Biochemist: The starting design is a 121-residue nanobody, and its target is a type II toxin-antitoxin system RelE/ParE family toxin from Bacillota.

Target: MGYKVESTRLAGQDLDEILNYMVKELGSPSAAVDFVDEVDSCYARLAEMPEMYEPCRDIRLKALGYRRAVIKNYVMIYKVVQSISTVFILRFFYGGRDYEKLL

Starting design: DVQLVESGGGLVQAGGSLRLSCAASGFTLFLYEMYWGRQAPGKGREWVSGIRGGPGSTAYASSVKGRFTISRDNAKNTLYLQMNNLKPEDTALYYCARTLLPRSDSELLYWGQGTQVTVSS

Predicted complex (target, then binder):
């Protein structure tokens, strides 16, 4: 009995941008495929262990229940809603970005 | 922006063939799960065929299995539906669609306007 993993529209758009960057700007479709595989694996782990990754360190984001997982050079922000057994994937950001101010 | 544009529809006699195209822009088609659906006059949308992202498998509705073939050309970023042995009941507006996530049965987020296929008896 695992959690449902659902993505927000914004997270989907973030992912589209990352994948487009890898294919078009980096010229590496293989990097894009690998990234999709890593994201898919991360979703599978979250379905089984939703609190596997650490809470965000920013006090405001931590109080909102936001957690972060590192995938390659990117950070995936998510939230666990236990009452409906669901993990919501909220955003993907480049890891070098000051993304906490964007949330 | 993500955009899907279907083409290749038309009028064909029963037993004939058509190949539909779905030109994708704004994303790399190979990475995403893609579908063909259809909507006959006065009916709801019906799933026809799907192809999983990456080197993924294909699937077909029982009503078209053996007659229709889904494929893609990654260099042209284009999805295809080869339709053989067409029947009058195949008459419908055909559309392609993409899921929100690359390899998930998540909600269908994007679809095209469709291309009309009319099969005369």
């Amino acid at each position: 009995m695992g959690y449902k993993v659902e993505s927000t529209r914004l997270a989907g758009q973030d992912l589209d941008e990352i994948l487009n960057y890898m294919v078009k700007e980096l010229g590496s479709p293989s990097a894009a495929v690998d990234f999709v595989d890593e994201v898919d694996s991360c979703y599978a782990r979250l379905a089984e262990m939703p609190e596997m990754y650490e809470p965000c360190r920013d006090i405001r984001l931590k109080a909102l229940g936001y957690r972060r997982a590192v995938i390659k050079n990117y950070v995936m922000i998510y939230k666990v809603v236990q009452s409906i057994s669901t993990v919501f994937i909220l955003r993907f950001f480049y890891g070098g970005r000051d993304y906490e101010k964007l949330l | 922006d993500v955009q899907l544009v279907e083409s290749g529809g038309g009028l064909v006699q029963a037993g004939g063939s058509l190949r539909l195209s779905c030109a994708a822009s704004g994303f790399t088609l190979f990475l995403y799960e893609m579908y063909w659906g259809r909507q006959a006059p006065g009916k709801g949308r019906e799933w026809v065929s799907g192809i999983r992202g990456g080197p993924g498998s294909t699937a077909y509705a029982s009503s078209v299995k053996g007659r229709f073939t889904i494929s893609r050309d990654n260099a042209k970023n284009t999805l295809y539906l080869q339709m053989n042995n067409l029947k009058p009941e195949d008459t419908a507006l055909y559309y392609c669609a993409r899921t929100l996530l690359p390899r998930s049965d998540s909600e269908l987020l994007y679809w095209g306007q469709g291309t009309q296929v009319t099969v005369s008896s």

How does the binder sit?

Structural biologist: It lays CDR1 and CDR3 across a mostly helical surface. Numbering each chain sequentially, CDR1 puts T28 against the target's V23, F30 against its V33, and L31 among its L19, A32 and V33. The binder's G26 backbone hydrogen-bonds to target N20, while Y32 hydrogen-bonds to target D16 and leans on L19.

In CDR3, R98 and R103 form salt bridges with the target's D16 and D37, respectively. The binder's L100 meets target S7, L101 meets S7 and Y43, P102 meets L15 and V36, and L109 meets R9. These structures, like every rise or fall in binding we discuss, are computed and have not been checked by measurement.

Biochemist: As a first step, is the binder variant F27W/L31Y a gain or a loss for binding?

Structural biologist: A large predicted loss. In the parent sequence, the best design so far, F27 only grazes target N20, while L31 nestles among target L19, A32 and V33. The variant cannot be placed reliably. Tyrosine may be too bulky for that hydrophobic patch, though the tryptophan could also be responsible.

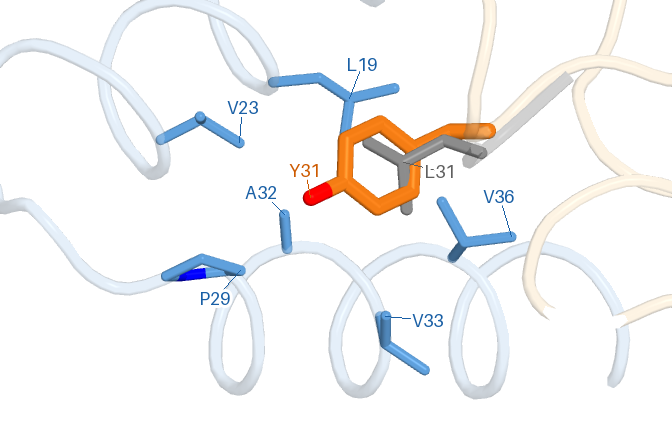
L31Y near target L19, V23, A32 and V33, with the old side chain gray, the new one orange and target residues blue. Throughout, dashed lines are the polar contacts of just the one model drawn; only those that persist from model to model count as bonds in the text.

Biochemist: Tell me whether P102M gains or loses affinity for the target.

Structural biologist: It is predicted to lose affinity. Proline rests against the target's L15 and V36, whereas methionine finds no lasting contact. The binder's neighboring R103 also loses its hold on target V36 and D37, so the rigid proline ring probably shapes the loop for both residues.

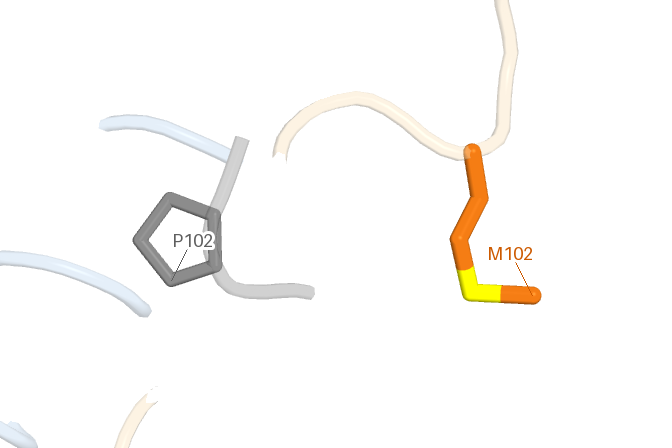
P102M, with the old binder laid onto the new pose.

Biochemist: Is it true that Y32E/L100Y would leave binding unaffected?

Structural biologist: No, predicted binding drops sharply. Y32 normally engages target D16 and L19, and L100 lies against target S7, but no dependable arrangement emerges for the variant. Glutamate would bring a negative charge close to that aspartate, a plausible penalty that this pair does not isolate.

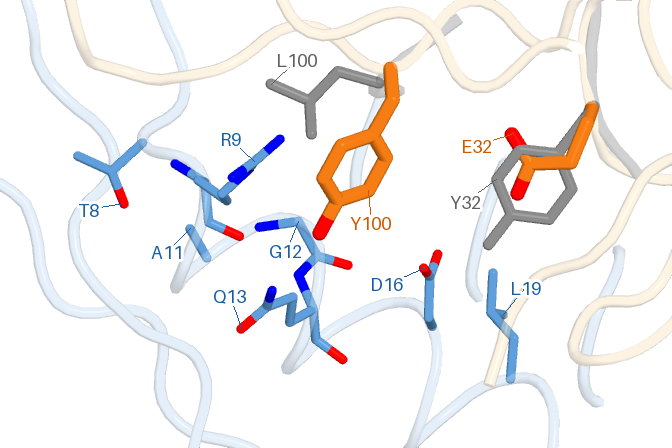
Y32E/L100Y laid onto the parent's pose, near target R9, G12, D16 and L19.

Biochemist: How would you describe the impact of F30I/L100F?

Structural biologist: Strongly negative, by the prediction. The parent's F30 covers target V33 and its L100 touches target S7, while the variant's position is too uncertain to assign contacts. Both sites stay hydrophobic, which suggests that shape matters at one or both.

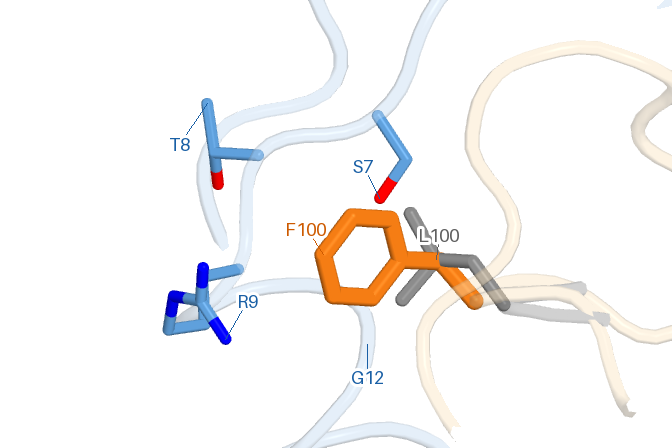
L100F beside target S7, T8, R9 and G12.

Biochemist: Does T28Y enhance binding?

Structural biologist: Yes, it enhances predicted binding, and it enters the parent sequence. Threonine reaches only the target's V23, whereas tyrosine lies across both N20 and V23, about a helical turn apart. The broad ring seems suited to covering that side of the helix. The binder's F30 also picks up target P29.

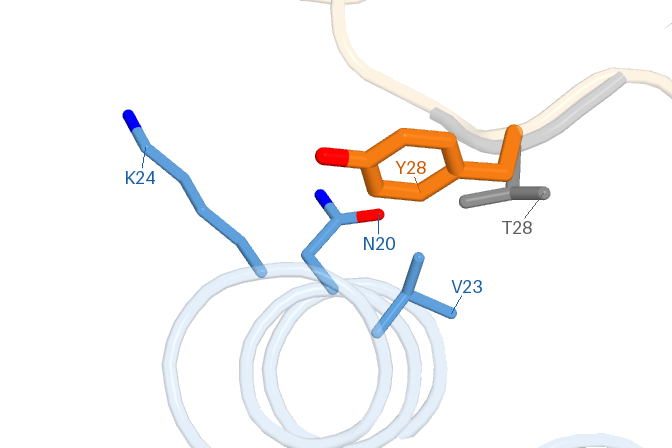
T28Y beside target N20, V23 and K24.

Biochemist: In your view, is Y28H/L109G a gain or a loss?

Structural biologist: Seemingly a loss, as modelled. Histidine still lies on target N20 and V23, while glycine trades leucine's packing against target R9 for a backbone hydrogen bond to it. The binder's R103 even adds target D40. The contacts alone don't explain the drop, although a smaller, more polar ring or a floppier loop might.

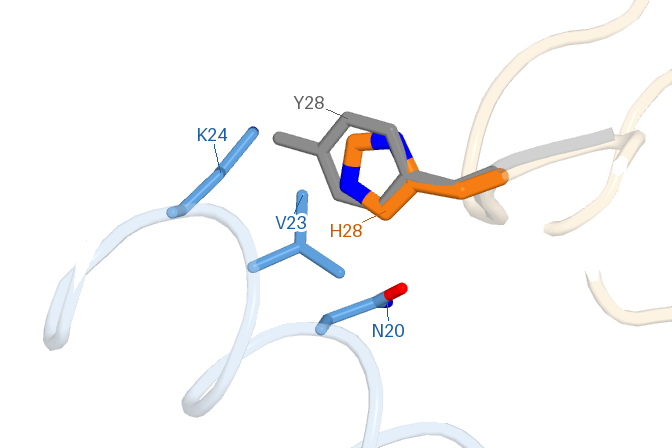
Y28H beside target N20, V23 and K24.

Biochemist: Does T99P/L109A gain or lose affinity?

Structural biologist: It gains predicted affinity, and both substitutions are carried forward. Position 99 has no stable contact before or after. Alanine at 109, like glycine, replaces packing on target R9 with a backbone hydrogen bond, and the binder's L100 now settles against that arginine. Proline may stiffen CDR3 and alanine may make room, but neither can be credited alone.

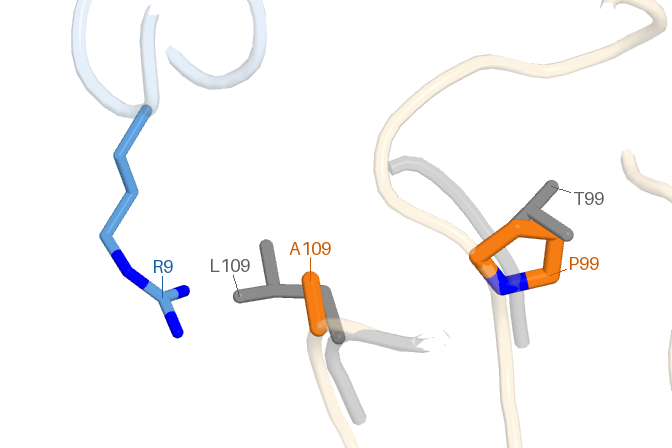
T99P/L109A with target R9.

Biochemist: Would L100T/Y110D leave binding unaffected?

Structural biologist: No, binding is expected to fall steeply. In the current parent, L100 lies against target S7, R9 and G12, and Y110 skims target R9, Q13 and D16. The variant has no trustworthy placement. Threonine may fill leucine's space poorly, and aspartate may be repelled by the target's D16.

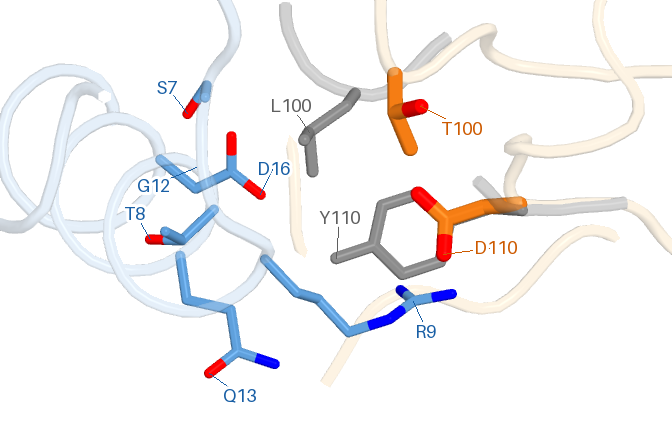
L100T/Y110D laid onto the parent's pose, near target S7, R9, G12, Q13 and D16.

Biochemist: What is the impact of G26R/L31F?

Structural biologist: Very negative in the prediction. The parent uses the G26 backbone to bond with target N20 and L31 to fill the patch at target L19, A32 and V33. With both changed, the binder finds no well-defined position, and this step cannot separate the two effects.

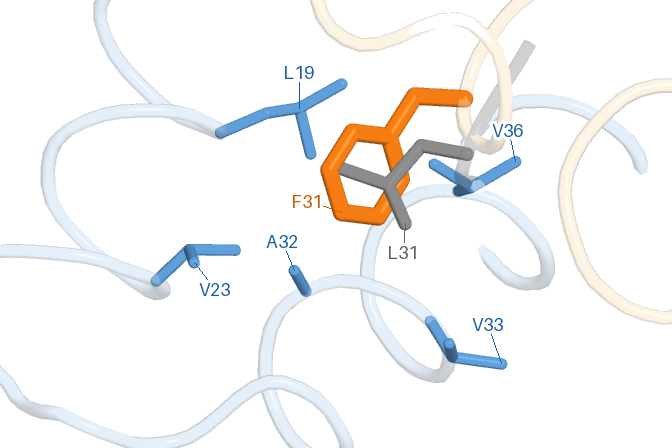
L31F, from G26R/L31F, among target L19, V23, A32, V33 and V36.

Biochemist: Does L31F/Y110F enhance binding?

Structural biologist: No, it greatly reduces predicted binding, again leaving the new contacts unknown. Y110F removes only a hydroxyl from a residue in light contact with the target. Every variant with an aromatic ring at 31 fares badly, so I suspect the patch around target A32 fits leucine closely, though position 31 never changes alone.

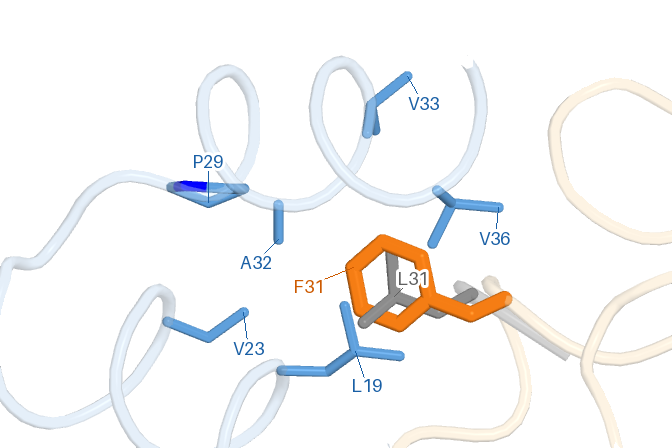
L31F, from L31F/Y110F, among target L19, P29, A32, V33 and V36.

Biochemist: Would you call R98K a gain or a loss?

Structural biologist: A loss, going by the prediction. Lysine keeps the salt bridge to target D16. Elsewhere, the binder's Y32 makes contact with target L19, while its L100 slips off target G12. Charge alone appears insufficient, and arginine's flat, branched end may hold a geometry that lysine cannot.

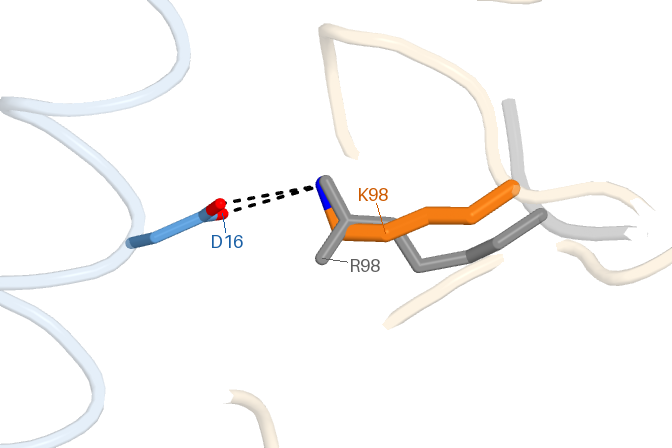
R98K beside target D16.

Biochemist: Tell me whether L100H gains or loses affinity.

Structural biologist: It loses a great deal of predicted affinity. Leucine sits snugly against the target's S7, R9 and G12, while histidine only brushes them. This single substitution shows that position 100 matters in itself. A glycine leaves a shallow hollow on a helix, which leucine probably fills better than a flat, polar ring.

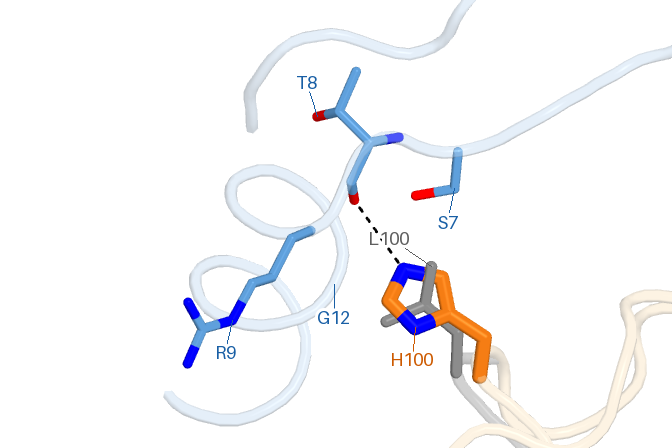
L100H beside target S7, T8, R9 and G12.

Biochemist: Is it true that G26Y would leave binding unaffected?

Structural biologist: Yes, predicted binding is essentially unaffected, and the parent keeps glycine. The hydrogen bond to target N20 comes from the backbone, so tyrosine makes it too. Position 26 apparently has room for at least this large side chain.

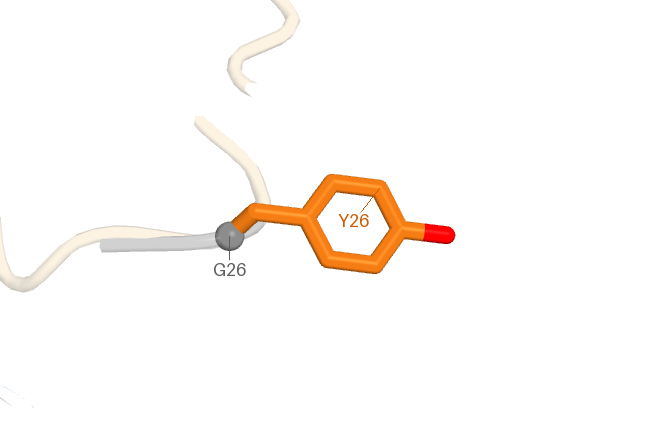
G26Y in the binder's CDR1.

Biochemist: How would you describe the impact of Y28F/L101G?

Structural biologist: Negligible, as computed, so neither is kept. Phenylalanine retains target N20 and V23 and adds K24, suggesting that the ring matters more than the hydroxyl. Glycine gives up leucine's contacts with target S7 and Y43, while the binder's R103 gains target D40. Either L101 contributes little, or gains and losses cancel.

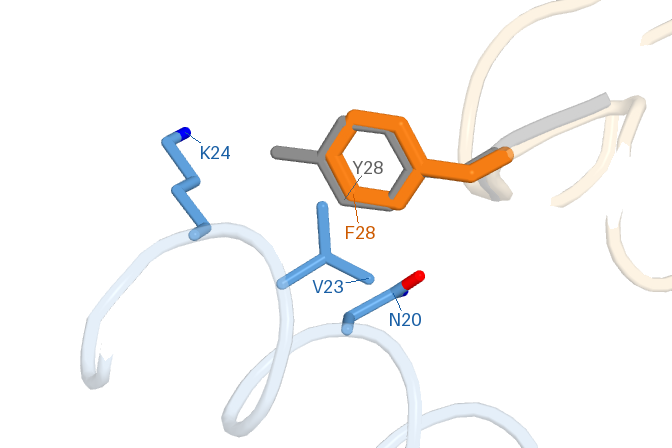
Y28F beside target N20, V23 and K24.

Biochemist: Does F27L/R103N enhance binding?

Structural biologist: No, modelled binding is far weaker, with no convincing fit to the target. F27 has only a glancing contact with target N20, but R103 lays its chain on target V36 and pairs its charge with D37. Short, neutral asparagine is unlikely to replace that, although losing F27 could also unsettle CDR1.

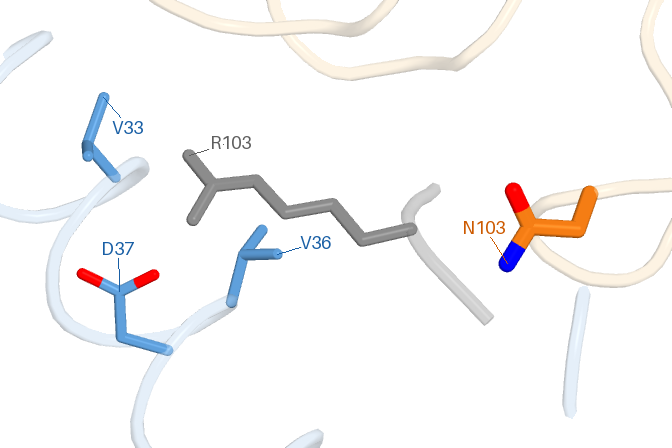
R103N laid onto the parent's pose, near target V33, V36 and D37.

Biochemist: Is R98N a gain or a loss, in your view?

Structural biologist: A heavy predicted loss. Asparagine cannot form arginine's salt bridge with target D16, and the binder's placement becomes unreliable. Since lysine keeps the bridge and costs less, position 98 seems to need a positive charge first, and arginine's reach or shape as well.

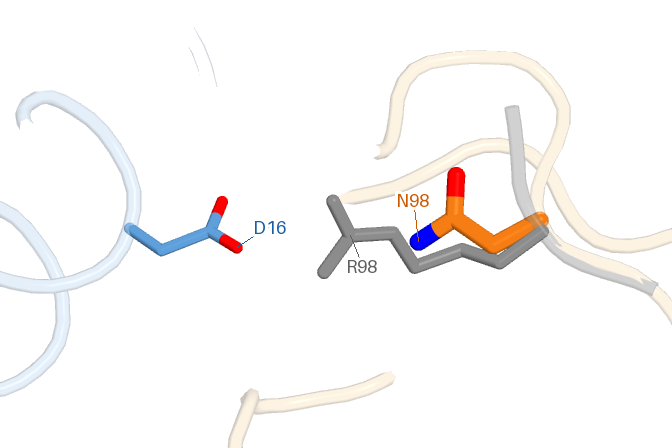
R98N laid onto the parent's pose, near target D16.

Biochemist: Does G26H/Y32N gain or lose affinity?

Structural biologist: It is predicted to lose much of its affinity. The parent's G26 and Y32 hydrogen-bond to target N20 and D16, respectively, and the variant yields no clear binding mode. Because position 26 tolerates tyrosine, I lean toward blaming Y32N, which may be too short to reach the aspartate. Histidine is untested alone, however.

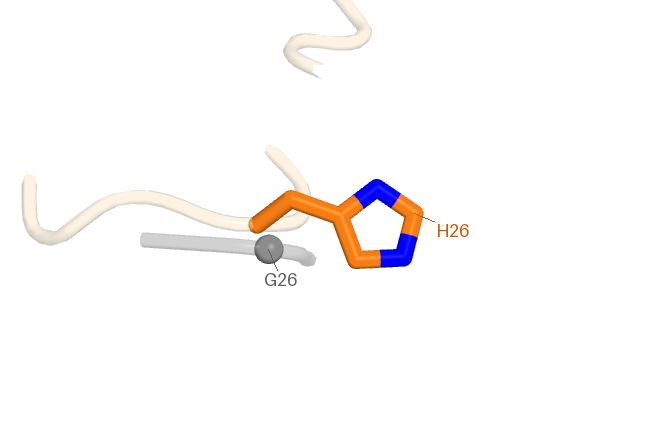
G26H in the binder's CDR1.

Biochemist: Would E33N/P55D leave binding unaffected?

Structural biologist: No, predicted binding rises, and both join the parent sequence. Neither position 33 in CDR1 nor 55 in CDR2 holds a contact with the target, before or after. The visible change is a new hydrogen bond from the binder's Y110 to target R9. The effect may be indirect, and the contacts don't reveal which substitution causes it.

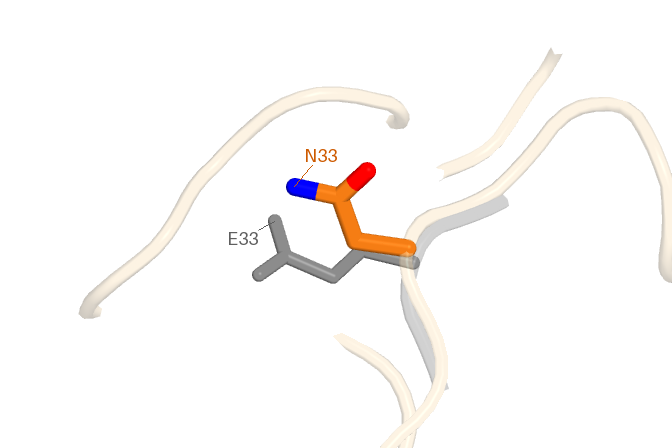
E33N in the binder's CDR1.

Biochemist: Which design ranks best overall?

Structural biologist: The one carrying T28Y/E33N/P55D/T99P/L109A. It ranks far above the start, and its interface is predicted with confidence, although the binder's E107 sits near a like charge, the target's E6.

Final design: DVQLVESGGGLVQAGGSLRLSCAASGFYLFLYNMYWGRQAPGKGREWVSGIRGGDGSTAYASSVKGRFTISRDNAKNTLYLQMNNLKPEDTALYYCARPLLPRSDSELAYWGQGTQVTVSS

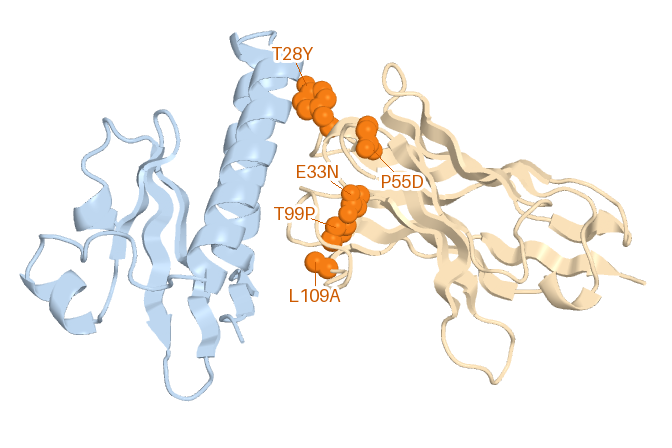
The final complex, with the target pale blue, the binder pale orange and side chains that differ from the start as orange spheres.

Biochemist: So what does this target want from a binder?

Structural biologist: The predictions favor closely fitted hydrophobic side chains, with positive charges facing the target's aspartates. Single substitutions give the clearest evidence: arginine at binder position 98 for target D16, leucine at 100 for target S7, R9 and G12, proline at 102 for target L15 and V36, and tyrosine at 28 across target N20 and V23, where phenylalanine may also serve.

Paired substitutions suggest, less firmly, keeping the binder's F30 and L31 on the hydrophobic patch around target V33, Y32 as a hydrogen-bond partner for target D16, and R103 opposite target D37. They also favor P99 with A109 and N33 with D55 in the binder, both pairs bringing new contacts to target R9. Binder position 26, and perhaps 101, allows some freedom.

The predictions argue against aromatic rings at 31 or 100, polar replacements at 100, short or acidic residues at 32, and giving up P102 or either arginine. Even lysine at 98 falls short, so a side chain should match this surface in shape as well as charge.